The target was a DUF2190 family protein from Actinomycetes, possibly a single domain of it. Its binding site was a largely nonpolar patch of strands and loops, bordered by short helices. The binder was a nanobody, numbered sequentially along its chain, as was the target.

Target: MARTDVATQKIVGTGLAPNMTQPTVDGDVIDSGSVAVMVTNGSGASINVTAQTPAKSAGLDVAENIVAVAAGATQLIGPFPKGTYGQPSGADEGRVYIDYSAQASVTRAVVGF

Starting nanobody: QVQLQESGGGLVQPGGSLRLSCAASGRTDSILFMSWFRQAPGKEREFVATANGLIDIEFYADSVQGRFTVSRDNAKNTVYLQMNSLKPEDTAVYYCAILSASGGLILYLYWGQGTQVTVSS

Structure prediction before any mutation:
């Protein structure tokens, strides 16, 4: 029961065709900084992609961290600055947790720029 | 292809404001993000802010959150960076960057020439 460590694929001068793979119910752990998640929703319903903001607490205003991806759409979500999105401690300290509300017919990649 | 032209840089005192503009031309129907980066002397280029015109969401570096606002005018294919409460550490060349897709989702970065922002007494 562990998040998938999704490696950052660097966008280079000749372009990048990202390797898109399906997320799991456990979501992802990714690098912070100048990275983004490319998400393609091939399902028939809208999904939510959430980048956790660990400093938020119940009842407080938070930065927008939930992105709806319409059926058939592709979105680029990010970047994820470490201070806002980085886990505060533990094995994943300084890394970002990404959650997906559905997995079937959904693919994603992490790209760096 | 996409061509980028930045403007609006200059010299300003600490606490002041500037508004940067970046106009995109060419094949603008492939643009996914319009973003701002900056590079201070002797440092690596760093992310500042991104406008995603499809979902009307903005992303910011921690160092500028609450002080800078990115916005986009889709009719003019122009992204703006409103910089308030400027500090000497904001001194850098500010670059506009466009992330585009072509064909089977091949991603490209296009960069402008940069505009100098100097925050100094």
């Amino acid at each position: 029961m562990a998040r998938t460590d999704v490696a950052t694929q660097k966008i280079v001068g000749t372009g990048l065709a990202p390797n898109m793979t399906q997320p799991t119910v456990d979501g992802d752990v990714i690098d912070s900084g100048s990275v983004a998640v490319m998400v393609t929703n091939g399902s028939g319903a809208s999904i939510n992609v959430t980048a956790q903001t660990p400093a938020k607490s119940a009842g407080l205003d938070v930065a927008e961290n939930i992105v709806a991806v319409a059926a058939g759409a592709t979105q680029l979500i990010g970047p994820f600055p470490k201070g806002t999105y980085g886990q505060p401690s533990g094995a994943d300290e300084g890394r970002v947790y990404i959650d997906y509300s559905a997995q079937a017919s959904v693919t994603r990649a992490v790209v760096g720029f | 292809q996409v061509q980028l032209q930045e403007s609006g840089g200059g010299l300003v005192q600490p606490g002041g404001s500037l508004r940067l503009s970046c106009a995109a031309s060419g094949r603008t129907d492939s643009i996914l993000f319009m973003s701002w980066f900056r590079q201070a002397p002797g440092k690596e280029r760093e992310f500042v802010a991104t406008a995603n015109g499809l979902i009307d969401i903005e992303f910011y570096a921690d160092s500028v959150q609450g002080r800078f606002t990115v916005s986009r005018d889709n009719a003019k294919n122009t992204v703006y960076l409103q910089m308030n409460s400027l500090k000497p550490e904001d001194t850098a060349v500010y670059y506009c960057a466009i992330l585009s897709a072509s064909g089977g989702l091949i991603l490209y970065l296009y960069w402008g020439q940069g505009t100098q922002v100097t925050v100094s007494s």

Initially, the nanobody's CDR1 lay against target A36 and L76, CDR2 covered target V67, G78 and P79, and CDR3 reached target I11, T14 to L16, M38 and F113. All structures and binding changes were computed, not measured. Each variant was built on the reference, the best design up to that point, and every edit was to the nanobody.

## Variant 1: L107H/Y108F

The L107H/Y108F mutant was predicted to bind less avidly than the reference. L107 had sat among target I11, P18, M38 and V111, with a backbone hydrogen bond to target L16. The more polar histidine held no stable contact, F108 traded target T14 for I11, and the binder shifted. Losing a nonpolar anchor was a plausible cause.

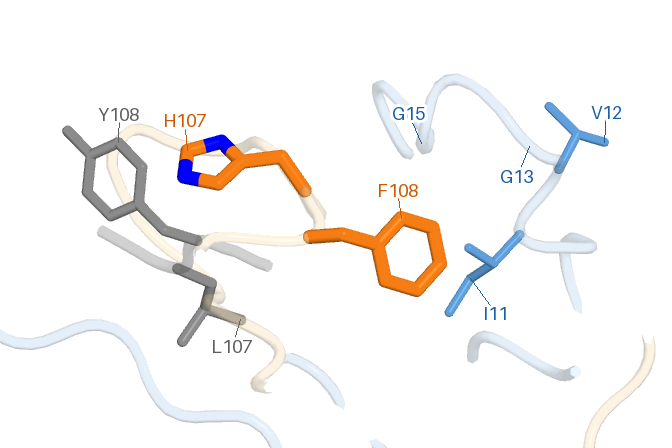
L107H/Y108F near target I11 and G15, with the old binder overlaid on the new pose, old side chains gray, new ones orange and target residues blue. Throughout, dashed lines are the polar contacts of just the one model drawn; some don't hold up in repeat predictions, and the text doesn't count them.

## Variant 2: F33Y/L107S

For F33Y/L107S, predicted binding went down sharply, and the nanobody could not be placed reliably. F33 had touched target A36 and L76. Adding a hydroxyl there while shrinking L107 to serine probably suited neither nonpolar surface.

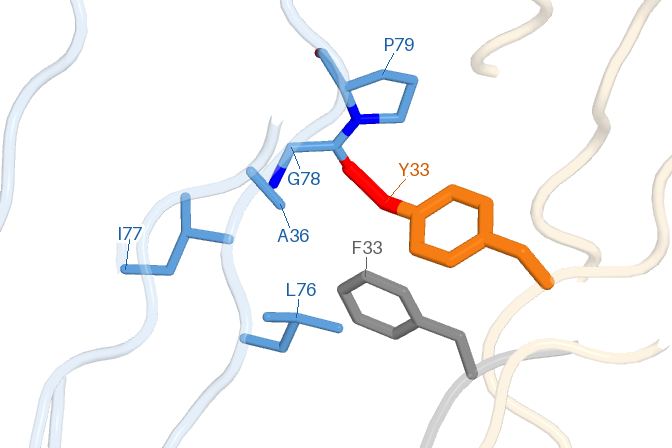
F33Y with target A36, L76 and P79.

## Variant 3: L99F/L109E

The model's output for L99F/L109E was impaired binding. F99 kept target I11 but exchanged L76 for F113, while E109 left target F113 for I11. A carboxylate beside nonpolar side chains may have been costly, as may the bulkier ring.

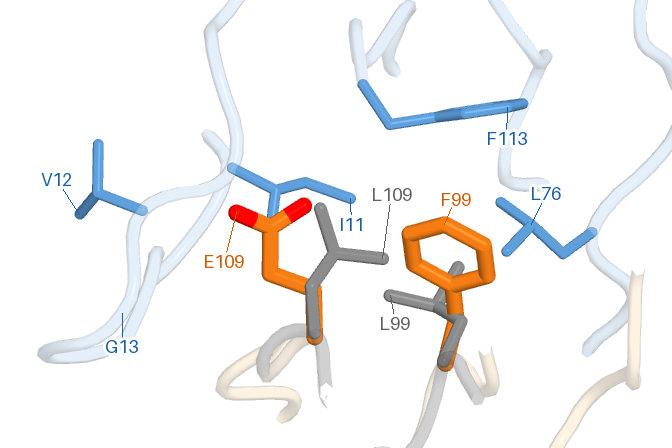
L99F/L109E with target I11, L76 and F113.

## Variant 4: F33W/F59L/L107F

Between the reference and F33W/F59L/L107F, the better predicted binder was the reference. W33 spread onto target G78, P79 and F113, and L59 traded target G78 for P81. F107 kept the backbone bond but swapped target P18 and V111 for L76. Binder N52 and D62 lost hydrogen bonds, so the larger rings may have disturbed the fit elsewhere.

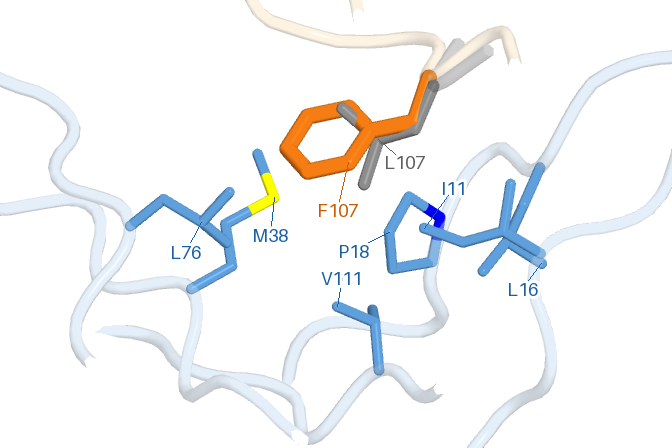
L107F with target I11, L16, M38 and L76.

## Variant 5: A101L/I106T

The call for A101L/I106T was that predicted binding was up. A101 had lacked a lasting contact, whereas leucine grazed target M38. T106 kept target G15 and added L16. Farther off, binder N52 gained a hydrogen bond to the backbone of target G78, and binder F59 reached target Y85. These modest changes did not single out either edit. This variant became the reference.

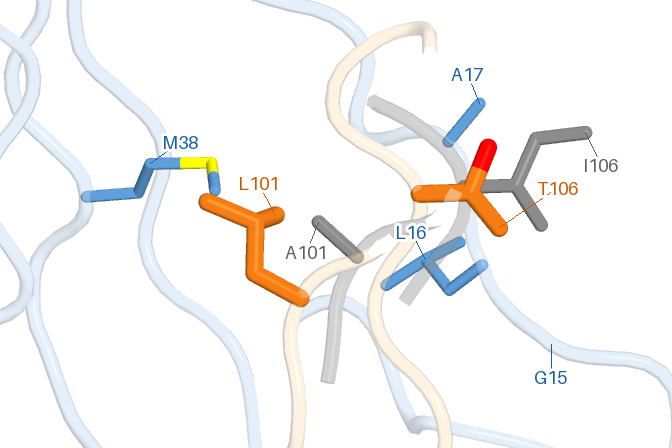
A101L/I106T with target G15, L16 and M38.

## Variant 6: L32P/N52R

With L32P/N52R in place, the binder was expected to underperform the reference. Proline only brushed target L76, where leucine had rested. R52 lost asparagine's hydrogen bond to target G78, suggesting that a long side chain fitted poorly so near the target backbone.

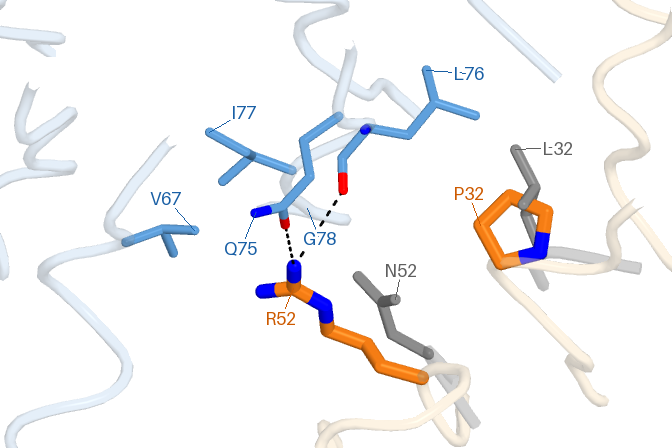
L32P/N52R with target V67, L76 and G78.

## Variant 7: F33Y/L107G/Y108K

The F33Y/L107G/Y108K mutant was predicted to bind far less avidly, and its placement was uncertain. Glycine removed the side chain that had met target I11, M38 and V111, and lysine replaced the ring over target T14 and G15. F33Y again accompanied an edit at 107, so its own effect remained unknown.

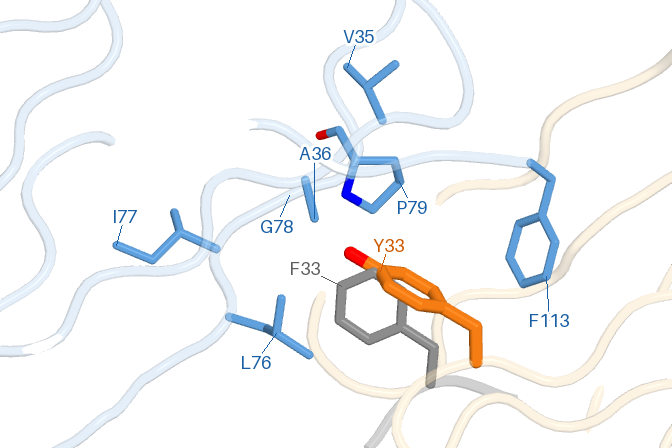
F33Y with target A36, L76, P79 and F113.

## Variant 8: S35P/Y108E/L109R

For S35P/Y108E/L109R, computed binding fell steeply. P35, like serine, skimmed target F113, and E108 retained little of tyrosine's contact with target T14 and G15. R109 left target F113 and hydrogen-bonded to the backbone of target I11 and T14. The new bonds apparently could not offset the lost packing, or possible strain from proline in a strand.

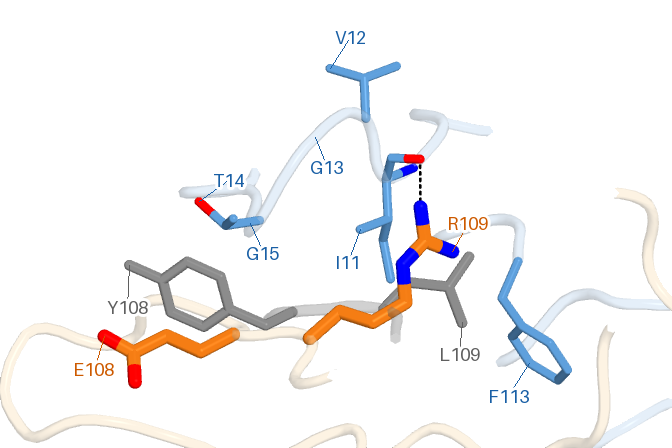
Y108E/L109R with target I11, T14, G15 and F113.

## Variant 9: F59W/T106V

F59W/T106V gave weaker modelled binding. V106 kept threonine's contacts with target G15 and L16. W59 hydrogen-bonded to target Y85 but gave up phenylalanine's packing against it and against target G78 and P79. Binder N52 also lost its bond to target G78, so tryptophan was the likelier cause.

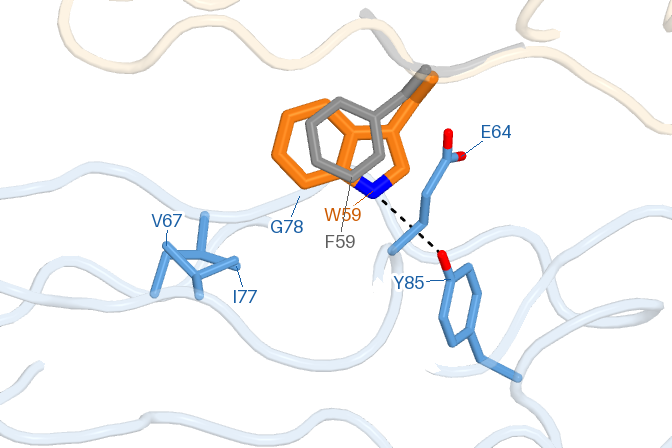
F59W with target G78 and Y85, the old binder overlaid on the new pose.

## Variant 10: L54F/L99T/Y108S

Comparing L54F/L99T/Y108S with the reference, the prediction favored the reference. L54 had lain against target Q75 and L76, but phenylalanine only grazed Q75. T99 lost target I11, and S108 made just glancing contact where tyrosine had covered target T14 and G15. Thinner packing at all these positions probably contributed.

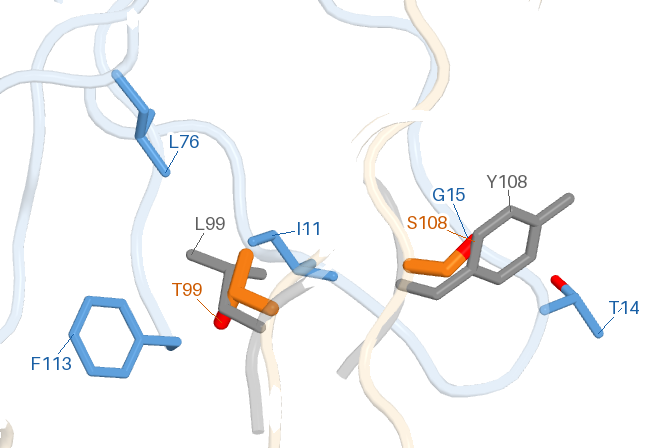
L99T/Y108S with target I11, T14, G15 and L76.

## Variant 11: T50M/L107K/Y108T

The call for T50M/L107K/Y108T was a large drop in predicted binding, with no dependable binding geometry. T50 had touched target P79, and Y108 target T14 and G15. Lysine at 107 was a natural suspect, since a charge would be poorly accommodated among target I11, M38 and V111.

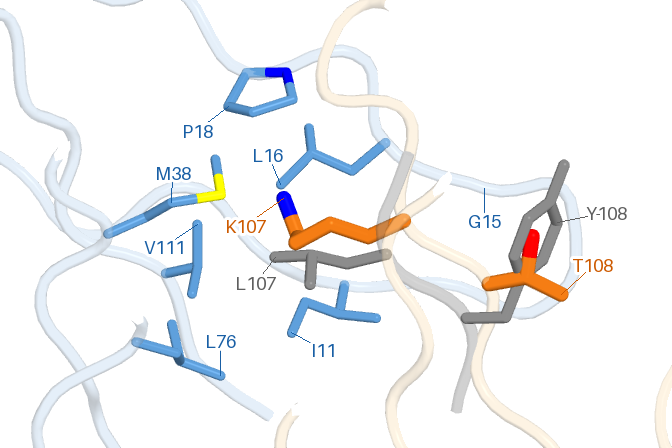
L107K/Y108T with target I11, G15, M38 and V111.

## Variant 12: L32M/F33Q

With L32M/F33Q in place, the binder roughly matched the reference in predicted binding. M32 kept target L76 and added Q75. Q33 lost the ring's packing with target A36, P79 and F113 but hydrogen-bonded to the backbone of target L76 and G78. Polar bonds may thus have compensated for lost nonpolar contact. The edits were not carried forward.

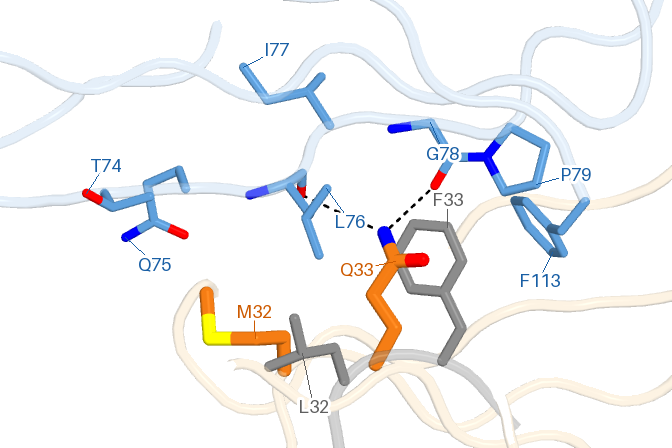
L32M/F33Q with target Q75, L76 and G78.

## Variant 13: T50M/N52S/L105F

The T50M/N52S/L105F mutant was expected to bind less avidly than the reference. M50 kept target P79 and added F113. F105 left target T74 for faint contacts around target M38. S52 lost the hydrogen bond to target G78, as R52 had, which hinted that asparagine's length and amide suited this spot.

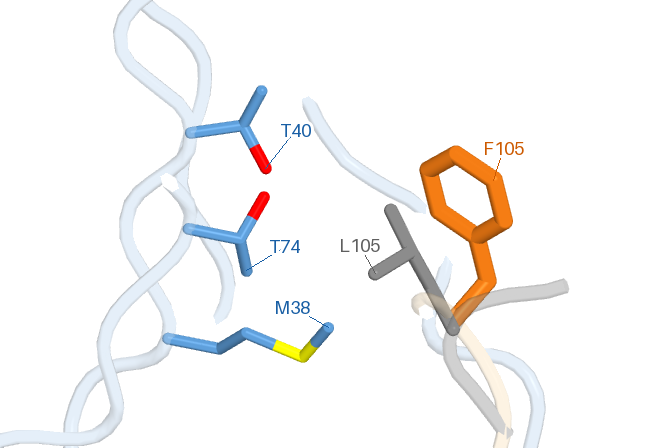
L105F with target M38, T40 and T74.

## Variant 14: T50M/L107Q

For T50M/L107Q, predicted binding dropped sharply, and no trustworthy complex emerged. The previous variant had still docked with M50, so the polar glutamine, replacing leucine among target I11, M38 and V111, was the likelier cause.

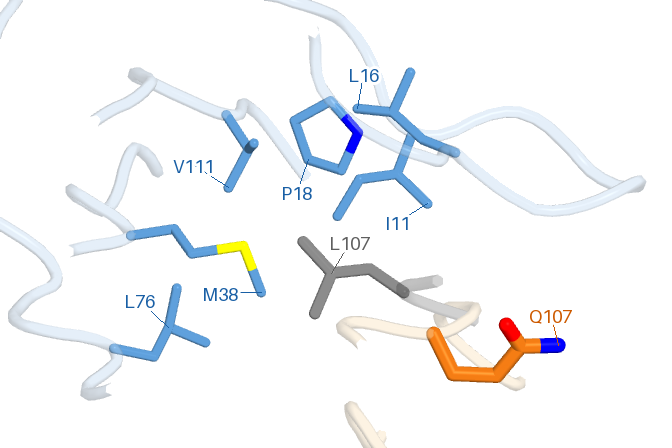
L107Q with target I11, M38 and V111, the variant overlaid on the earlier design's pose.

## Variant 15: S35V/L109V

The model's output for S35V/L109V was reduced binding. V35 made fuller contact with target F113 than serine had, but the shorter V109 left F113 for target I11. Leucine's reach may have mattered, since glutamate and arginine at 109 had lost the same contact.

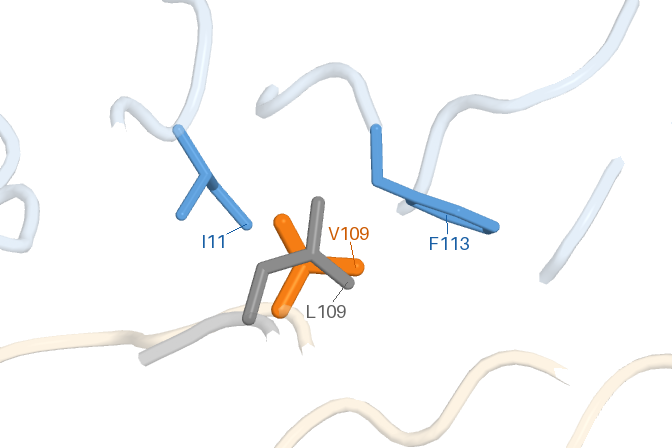
L109V with target I11 and F113.

## Variant 16: T50Y/L54A/L107F

Of T50Y/L54A/L107F and the reference, the better predicted binder was the reference by far, and the variant's position was unresolved. F107 had allowed docking in variant 4. Crowding of target P79 by tyrosine, or loss of L54's contact with target Q75 and L76, may therefore have added to the damage.

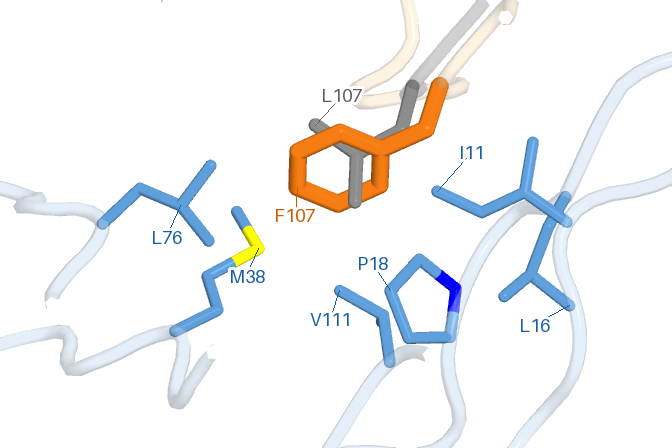
L107F with target I11, L16, M38 and V111.

## Variant 17: I57R/L105F/T106I

The call for I57R/L105F/T106I was that predicted binding was up. I57 had only brushed target N65, whereas arginine lay against target E64 and hydrogen-bonded to the backbone of E64 and I66. Its long, positive side chain plausibly suited this acidic edge. F105 moved from target T74 onto M38, and the restored I106 kept target G15 but lost L16. No edit was tested alone. This variant became the reference.

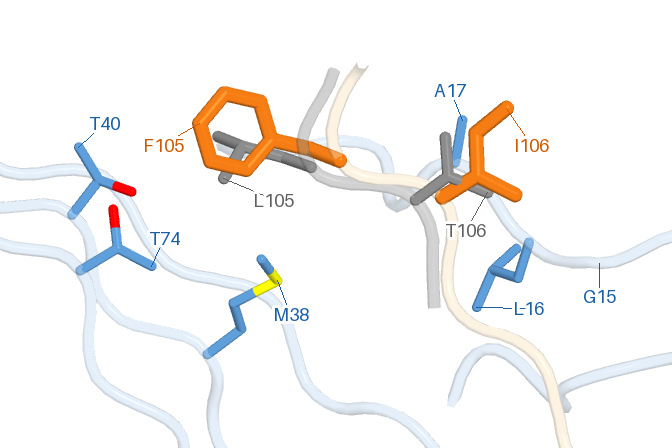
L105F/T106I with target G15, L16, M38 and T74.

That last variant was the best design overall, differing from the start by I57R/A101L/L105F. Its predicted binding was far better than the starting nanobody's, and its interface was modelled with confidence.

Final nanobody: QVQLQESGGGLVQPGGSLRLSCAASGRTDSILFMSWFRQAPGKEREFVATANGLIDREFYADSVQGRFTVSRDNAKNTVYLQMNSLKPEDTAVYYCAILSLSGGFILYLYWGQGTQVTVSS

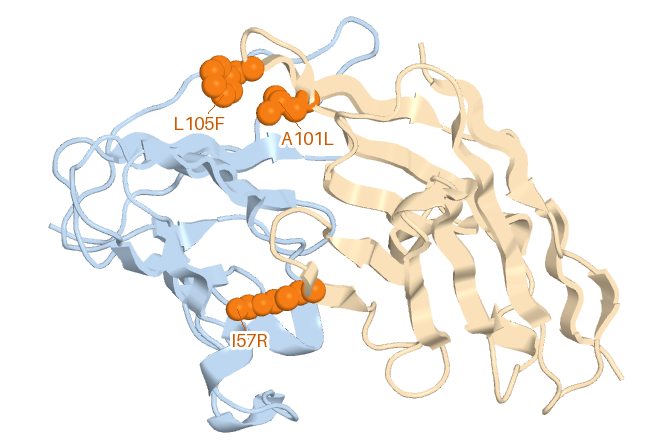
The final complex, with the target pale blue, the binder pale orange and side chains that differ from the start as orange spheres.

The predictions favored a nonpolar CDR3 with well-matched side chain sizes. The clearest preference was for binder L107, seated against target I11, P18 and V111 and backbone-bonded to target L16. Every variant replacing it fared worse, though always alongside other edits. Also favored were binder L99 against target I11 and L76, Y108 over target T14 and G15, and L109 reaching target F113. The best design covered target M38 with binder L101 and F105.

Outside CDR3, the predictions favored binder L54 on target Q75 and L76, F59 over target G78, P79 and Y85, and polar groups that could reach the target backbone: N52 at target L76 and G78, and R57 at target E64 and I66. Binder positions 32 and 33 tolerated methionine and glutamine together. The predictions argued against polar, charged or tiny residues at 107, charges or shorter side chains at 108 and 109, and larger rings at 54 and 59.